# Shaping a nanobody against a Prevotella protein

The target sequence, all or part of a Prevotella helicase-associated domain-containing protein: MAEKKSRAEAWQDKYDALCAYVKVHRQFPDKKKEESRGLLNWWKYNKKRIKQGKMDQRRIEMLQKLSDMRDEAYIKF

The starting nanobody: QVQLQESGGGLVQAGGSLRLSCAVSGITASEYVMYWYRQAPGKQRELVAIILKDGSTLYADSAKGRFTISRDNTKNTVYLQMDNLKPEDTAVYYCNAQRSGVDYWGQGTQVTVSS

Here is the predicted structure of the unmutated complex.
């Protein structure tokens, strides 16, 4: 049986992928581009969890650092 | 002990091709985001290409359409195929493995493109 990825591993994989995307493009994915839309949706999901108080402080700090890697002209809240 | 060892660099004429290899030991390359960077003399190190854990790839604008990053999990090795090389591609090329809290670098391999 193939070993299933843990929820923590899955979260980290998405974080690392979005981080890599921003290192290349200096902005979050465009919602109109299918190949990267999943990363944008993952970001939005995490923002919702922060608003709901369902996210630990370490991950909040990681997401803030990721967001700060964008050029300021592209930051939206 | 973690080791990233680049090879395959050398001297090549403009328009030519090279394939760089990054042999990885001590970690499993597919558990990391793998990067190629390059640094020309007197310039800052710049991103070239990325391969994610799931195998998807991202490229800097300077590399798009000419360079291809790939990974062979059976050999625990990452490659950078470089086609249509230009003198401005002359640099030391570095392999880099990143995961949250972890950052490993190779020693680099020289690529020199003559006109």
């Amino acid at each position: 049986m193939a070993e299933k990825k843990s929820r923590a591993e899955a979260w980290q994989d998405k974080y690392d992928a979005l981080c890599a995307y921003v290192k290349v493009h200096r902005q979050f994915p465009d919602k109109k581009k299918e190949e990267s839309r999943g990363l944008l949706n993952w970001w939005k999901y995490n923002k919702k969890r922060i608003k709901q108080g369902k996210m630990d402080q370490r991950r909040i700090e990681m997401l803030q650092k990721l967001s700060d890697m964008r050029d300021e002209a592209y930051i939206k809240f | 002990q973690v080791q990233l060892q680049e090879s395959g660099g050398g001297l090549v004429q403009a328009g030519g091709s090279l394939r760089l290899s990054c042999a990885v030991s001590g970690i499993t390359a597919s558990e990391y985001v793998m990067y190629w960077y390059r640094q020309a003399p007197g310039k800052q190190r710049e991103l070239v290409a990325i391969i994610l854990k799931d195998g998807s790839t991202l490229y800097a604008d300077s590399a798009k359409g000419r360079f291809t990053i790939s990974r062979d999990n059976t050999k625990n090795t990452v490659y950078l195929q470089m086609d249509n090389l230009k003198p401005e591609d002359t640099a030391v090329y570095y392999c880099n493995a990143q995961r949250s809290g972890v950052d490993y670098w190779g020693q680099g391999t020289q690529v020199t493109v003559s006109s």

The site was a largely helical surface, running along the target's Glu9 to His25 and taking in Lys5, Met62 and Lys65. Every structure and binding outcome here was computed, and none was measured.

Nanobody residues are numbered sequentially, and CDR1 to CDR3 are its binding loops. Each round made substitutions in the template, the best design so far. The starting nanobody could not be placed reliably on the target.

## CDR1 and CDR2

Round 1 put alanine in place of Lys53 and valine in place of Leu58, both in CDR2. Predicted affinity fell below the template's. A charge was removed and a hydrophobic side chain shortened, but neither design had a dependable pose to explain the result.

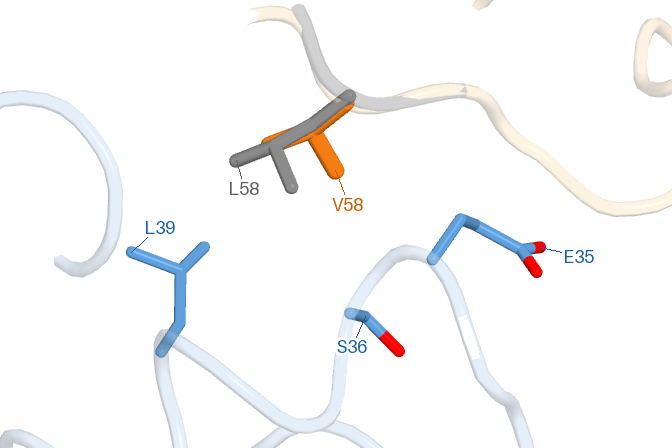
Valine in place of Leu58 near the target's Glu35, Ser36 and Leu39, with the old binder overlaid on the new pose (old side chain gray, new orange, target blue). These views use one predicted model apiece and draw its polar contacts as dashes; the text goes by what most predictions agree on, which may be fewer bonds.

Round 2, with tryptophan in place of CDR1's Val33 and isoleucine in place of Leu58, brought a loss in predicted affinity. It added bulk and moved a branch point, but the pose remained uncertain and neither change could be singled out.

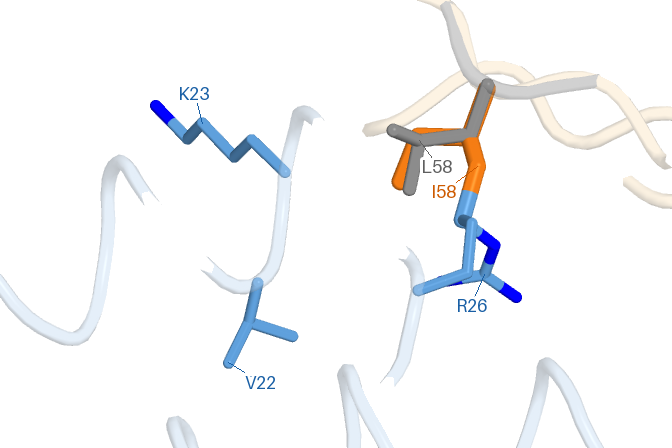
Isoleucine in place of Leu58 near the target's Val22, Lys23 and Arg26, with the old binder overlaid on the new pose.

With phenylalanine in place of both Tyr35 (CDR1) and Leu52 (CDR2), round 3 came out weaker in modelled binding. One position lost a hydroxyl and the other gained a ring, with no trustworthy contacts to interpret.

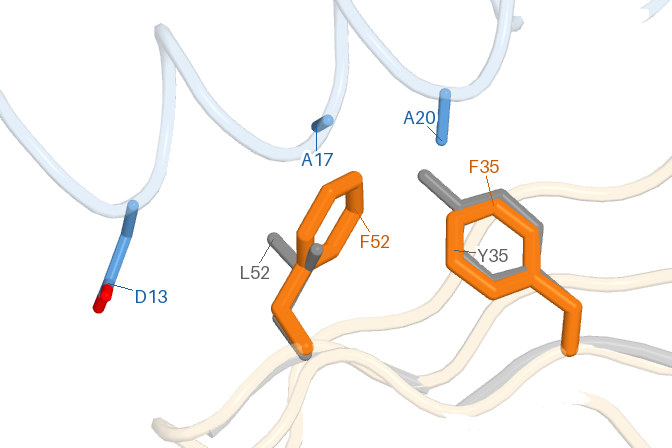
Phenylalanines in place of Tyr35 and Leu52 near the target's Asp13, Ala17 and Ala20, with the old binder overlaid on the new pose.

Round 4 tested leucine in place of Val33 alone. It hurt predicted binding. The pose was still unsettled, but both variants enlarging this residue had lost ground, suggesting limited room.

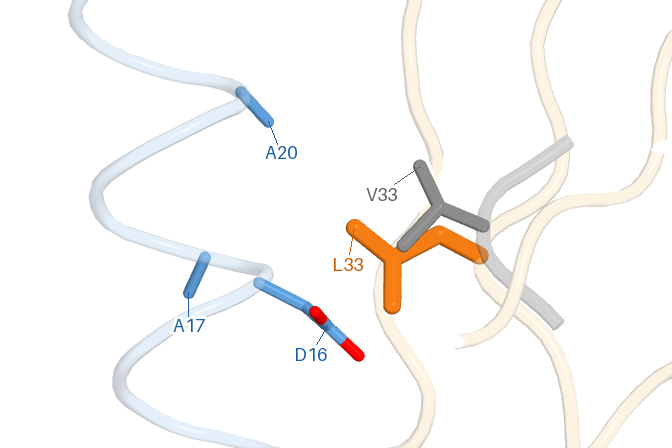
Leucine in place of Val33, with the target's Asp16, Ala17 and Ala20.

Round 5 isolated valine in place of Leu58, and computed affinity declined. Valine's shorter reach may have mattered, although no reliable contacts showed this.

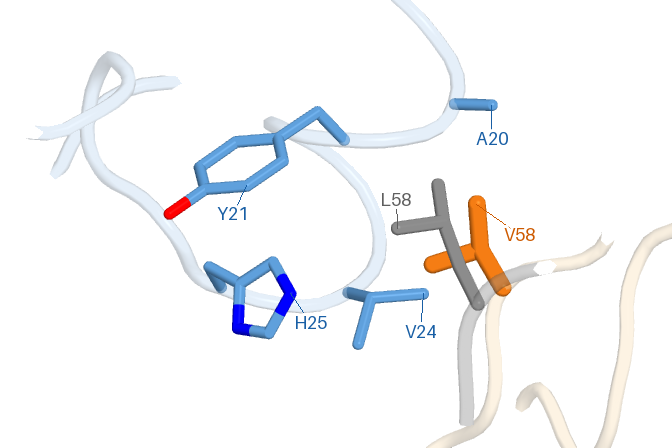
Valine in place of Leu58, with the target's Ala20, Tyr21, Val24 and His25.

Round 6, alanine in place of Val33, gave a large gain in predicted affinity and became the template. The nanobody now settled on the target, yet Ala33 made no consistent contact. Given the results with leucine and tryptophan, trimming this side chain probably let its neighbours approach the helix.

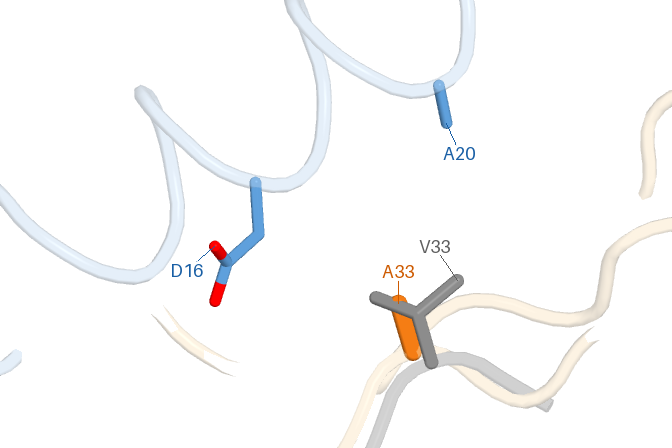
Alanine in place of Val33, with the target's Asp16 and Ala20.

With leucine in place of CDR2's Ile50, round 7 was predicted to bind far more weakly. Ile50 had rested against the target's Ala20 and Val24, and the variant had no reliable placement. Since these residues are isomers, shape probably mattered as well as hydrophobicity.

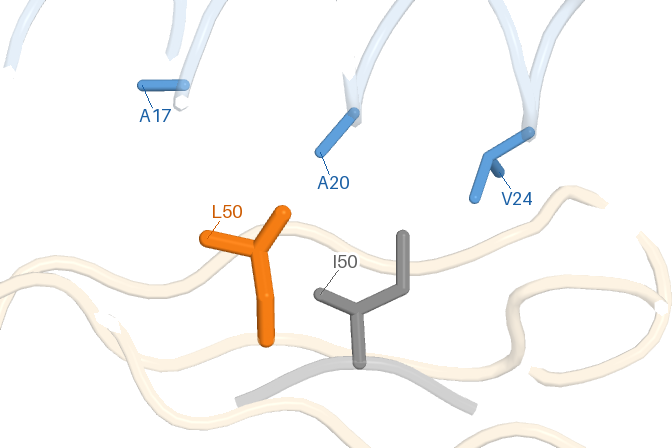
Leucine in place of Ile50, with the target's Ala17, Ala20 and Val24.

## CDR3 and the neighbouring loops

Round 8 introduced threonine in place of Lys53 and leucine in place of CDR3's Gly101. The pair helped predicted binding and was carried forward. Lys53 had lain against the target's Asp13 in a salt bridge, whereas threonine only grazed Lys5 and Asp13. Leu101 reached the target's Met62, where glycine had made no lasting contact. The binder's Ile50 also lost the target's Val24, and its Ser100 lost Gln12. New hydrophobic packing may have outweighed these losses, but neither substitution was tested alone.

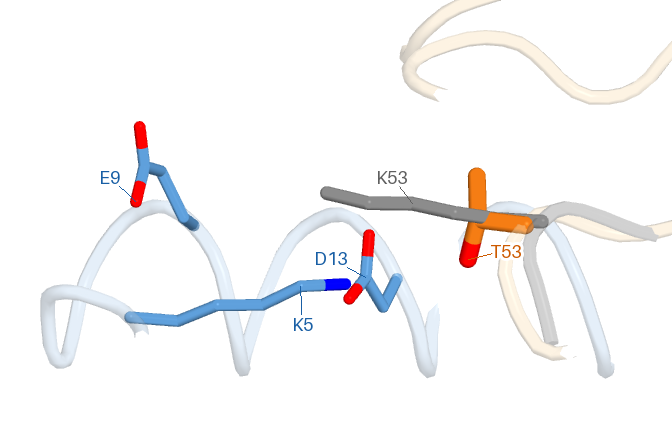
Threonine in place of Lys53, with the target's Lys5, Glu9 and Asp13.

Round 9 put asparagine in place of Arg99 and valine in place of Ser100, both in CDR3. Predicted affinity dropped sharply, and the pose became uncertain. Arg99 had formed salt bridges with the target's Asp13 and Asp16, while Ser100 had a backbone hydrogen bond to Asp16. Neutral asparagine cannot supply that charge, though valine may also have crowded the loop.

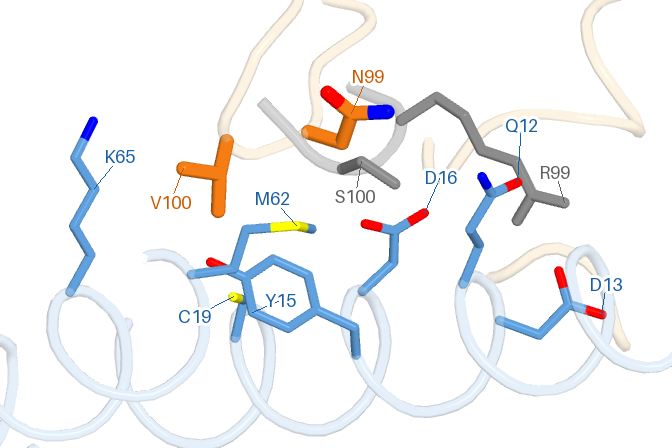
Asparagine and valine in place of Arg99 and Ser100, overlaid on the earlier pose near the target's Gln12, Asp13 and Asp16.

Round 10, methionine in place of Leu101, left predicted affinity essentially unchanged, so leucine stayed. Methionine kept the contact with the target's Met62 and also reached Lys65. Either flexible hydrophobic residue apparently sufficed, and the extra contact brought no evident benefit.

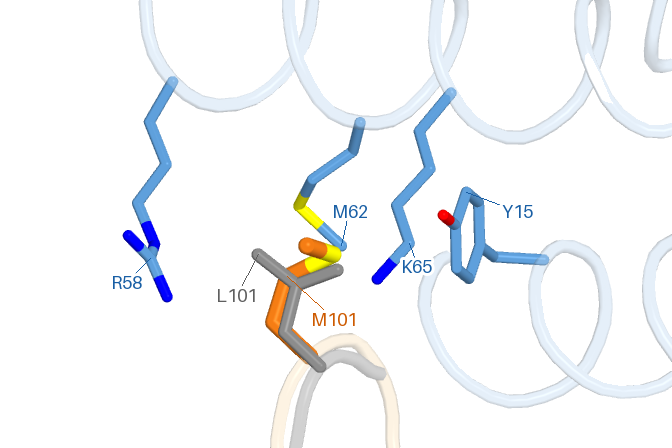
Methionine in place of Leu101, with the target's Tyr15, Arg58, Met62 and Lys65.

With valine in place of Leu52 and arginine in place of Ser100, round 11 came out much weaker in modelled binding. Leu52 had covered the target's Ala17, and Ser100 had bonded to Asp16, but the variant could not be positioned reliably. Valine may have fallen short, or arginine may have been too bulky.

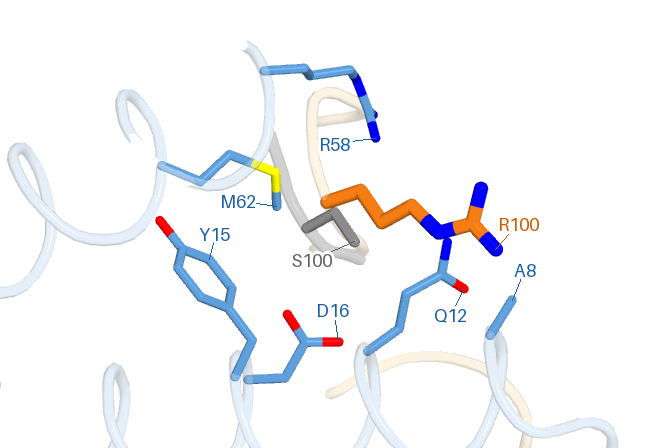
Arginine in place of Ser100, overlaid on the earlier pose near the target's Gln12, Tyr15 and Asp16.

## The middle of the helix and its flanks

Round 12 tried tyrosine in place of Leu52 and phenylalanine in place of Leu58. This greatly hurt predicted binding and left the pose in doubt. The leucines had fitted against the target's Ala17 and its Ala20 and Val24, respectively. Such small side chains let a binder sit close to a helix, perhaps too close for one or both rings.

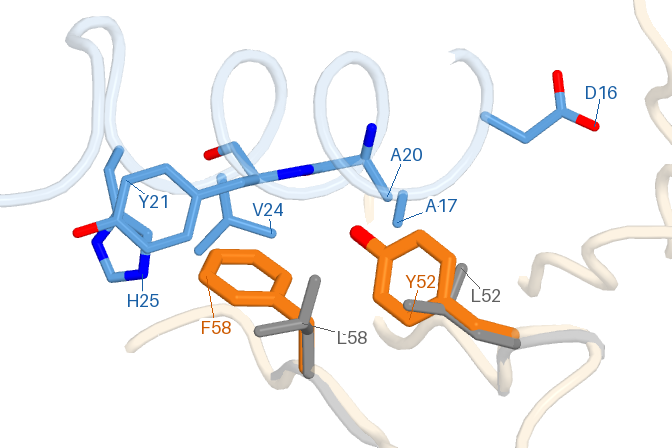
Tyrosine and phenylalanine in place of Leu52 and Leu58, overlaid on the earlier pose near the target's Ala17, Ala20 and Val24.

Round 13 combined methionine in place of Tyr35 with glutamate in place of Leu101. Computed affinity fell steeply, and no dependable pose remained. Tyr35 had leaned on the target's Lys23, and Leu101 on Met62. Removing the ring or putting a charge beside methionine could each have been costly.

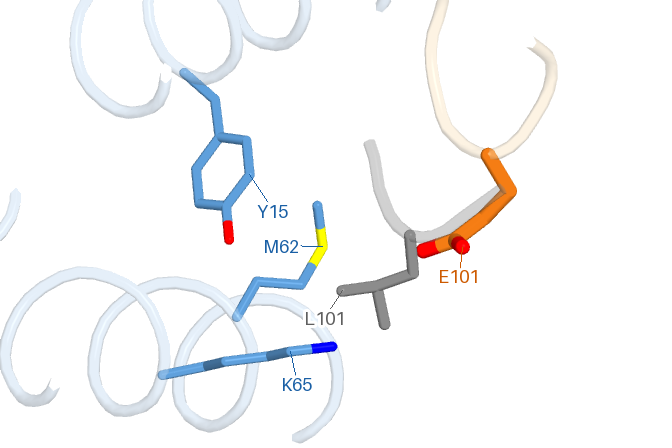
Glutamate in place of Leu101, with the target's Tyr15, Met62 and Lys65.

Round 14, asparagine in place of Tyr35 alone, produced a large loss in predicted affinity. A well-defined pose gave way to an uncertain one. Asparagine can hydrogen-bond, but probably lacked the reach and flat surface that tyrosine offered the target's Lys23.

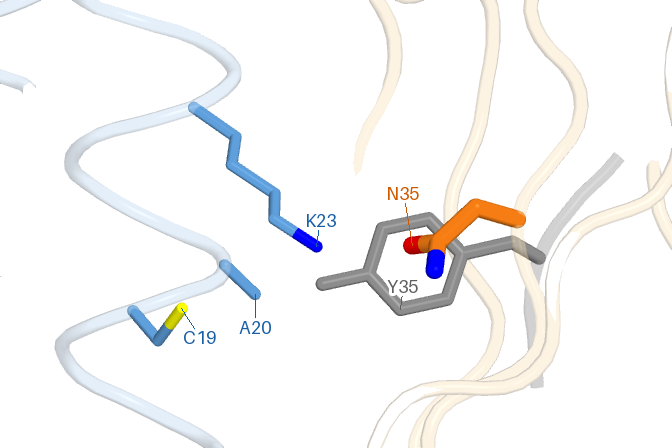
Asparagine in place of Tyr35, with the target's Cys19, Ala20 and Lys23.

With proline in place of Ile50 and tryptophan in place of Arg99, round 15 was expected to bind far more weakly. Without a reliable pose, neither the packing against the target's Ala20 nor the salt bridges to Asp13 and Asp16 could be recovered. Proline can distort a strand and tryptophan carries no charge, so either could have been responsible.

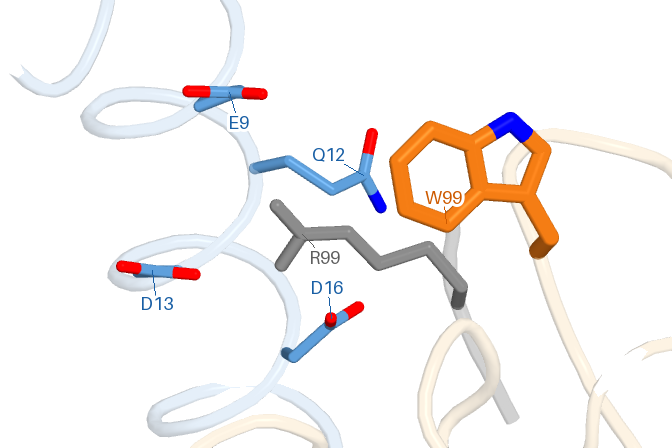
Tryptophan in place of Arg99, with the target's Glu9, Gln12, Asp13 and Asp16.

Round 16 placed threonine in place of CDR3's Gln98 and glycine in place of Ser100. Predicted binding improved, and both entered the template. Gln98 had hydrogen-bonded to the target's Lys23. Threonine merely brushed Asp16, while the binder's Tyr35 gained a hydrogen bond to Lys23. Gly100 kept the backbone bond to Asp16, which needs no side chain. Smaller residues may have eased the loop's fit, but their contributions were not separated.

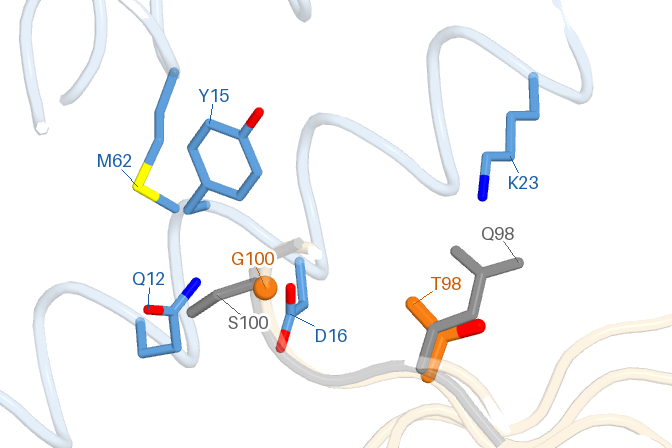
Threonine and glycine in place of Gln98 and Ser100, with the target's Gln12, Asp16 and Lys23.

Round 17 used valine in place of Leu58 and proline in place of Leu101. Modelled affinity diminished greatly. Valine still met the target's Val24 but no longer Ala20, while proline left Met62 and just skimmed the target's Arg58. Both hydrophobic contacts had shrunk, which plausibly explained the decline.

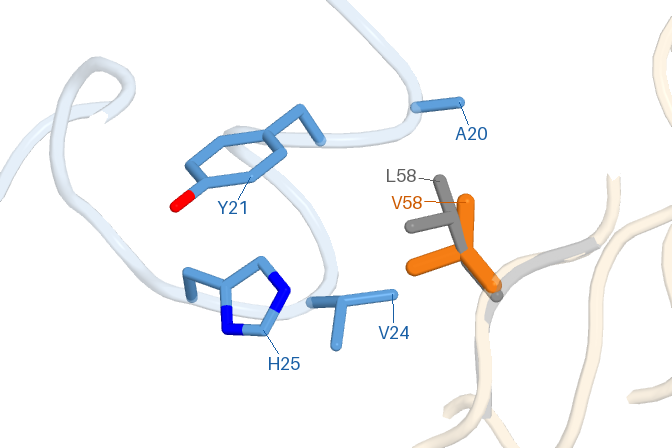
Valine in place of Leu58, with the target's Ala20, Tyr21, Val24 and His25.

Round 18, glutamine in place of Ile50 and leucine in place of CDR2's Tyr59, showed a large predicted loss in affinity and an unresolved pose. Ile50 had contacted the target's Ala20, while Tyr59 had scarcely reached Val24. A polar amide suits a methyl group poorly, though the tyrosine's removal may also have contributed.

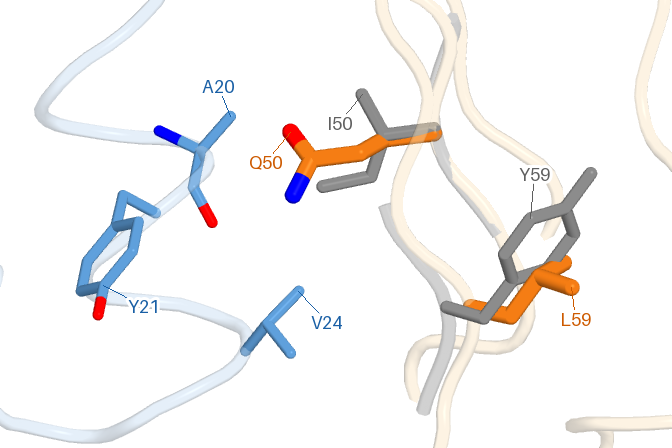
Glutamine and leucine in place of Ile50 and Tyr59, overlaid on the earlier pose near the target's Ala20, Tyr21 and Val24.

## The whole interface

The best design came from round 16 and carried Ala33, Thr53, Thr98, Gly100 and Leu101. It had a confidently modelled interface and was predicted to bind far better than the start.

Its sequence: QVQLQESGGGLVQAGGSLRLSCAVSGITASEYAMYWYRQAPGKQRELVAIILTDGSTLYADSAKGRFTISRDNTKNTVYLQMDNLKPEDTAVYYCNATRGLVDYWGQGTQVTVSS

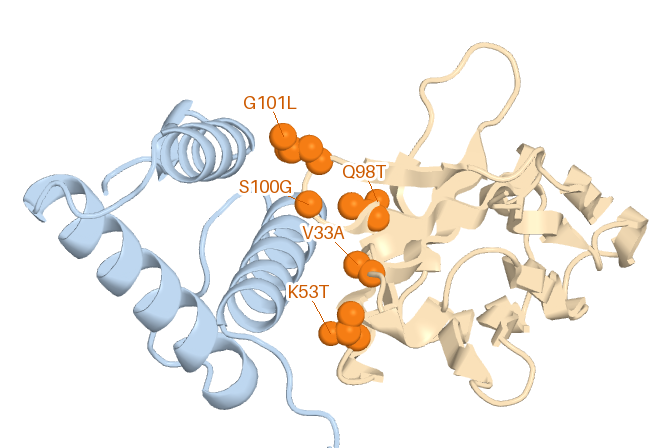
The final complex, with the target pale blue, the binder pale orange and side chains differing from the start as orange spheres.

The predictions favored a close hydrophobic fit along the helix. The binder's Leu52 covered the target's Ala17, Ile50 covered Ala20, Leu58 spanned Ala20 and Val24, and framework Leu47 met Lys23 and Val24. Tyr35 offered the target's Lys23 both a ring and a hydrogen bond, while position 33 did best with a small alanine.

In CDR3, the favored designs kept a positive residue facing the acidic patch. Arg99 paired with the target's Asp13 and Asp16, lay against Gln12 and hydrogen-bonded to the backbone of Glu9. Position 100 suited glycine or serine, bonding to Asp16 through its backbone, and position 101 suited leucine or methionine against the target's Met62.

The predictions argued most directly against leucine at 33 or 50, asparagine at 35 and valine at 58. With less certainty, because these substitutions came in pairs, they also disfavored rings at 52 and 58, losing Arg99, bulk at 100, and glutamate or proline at 101.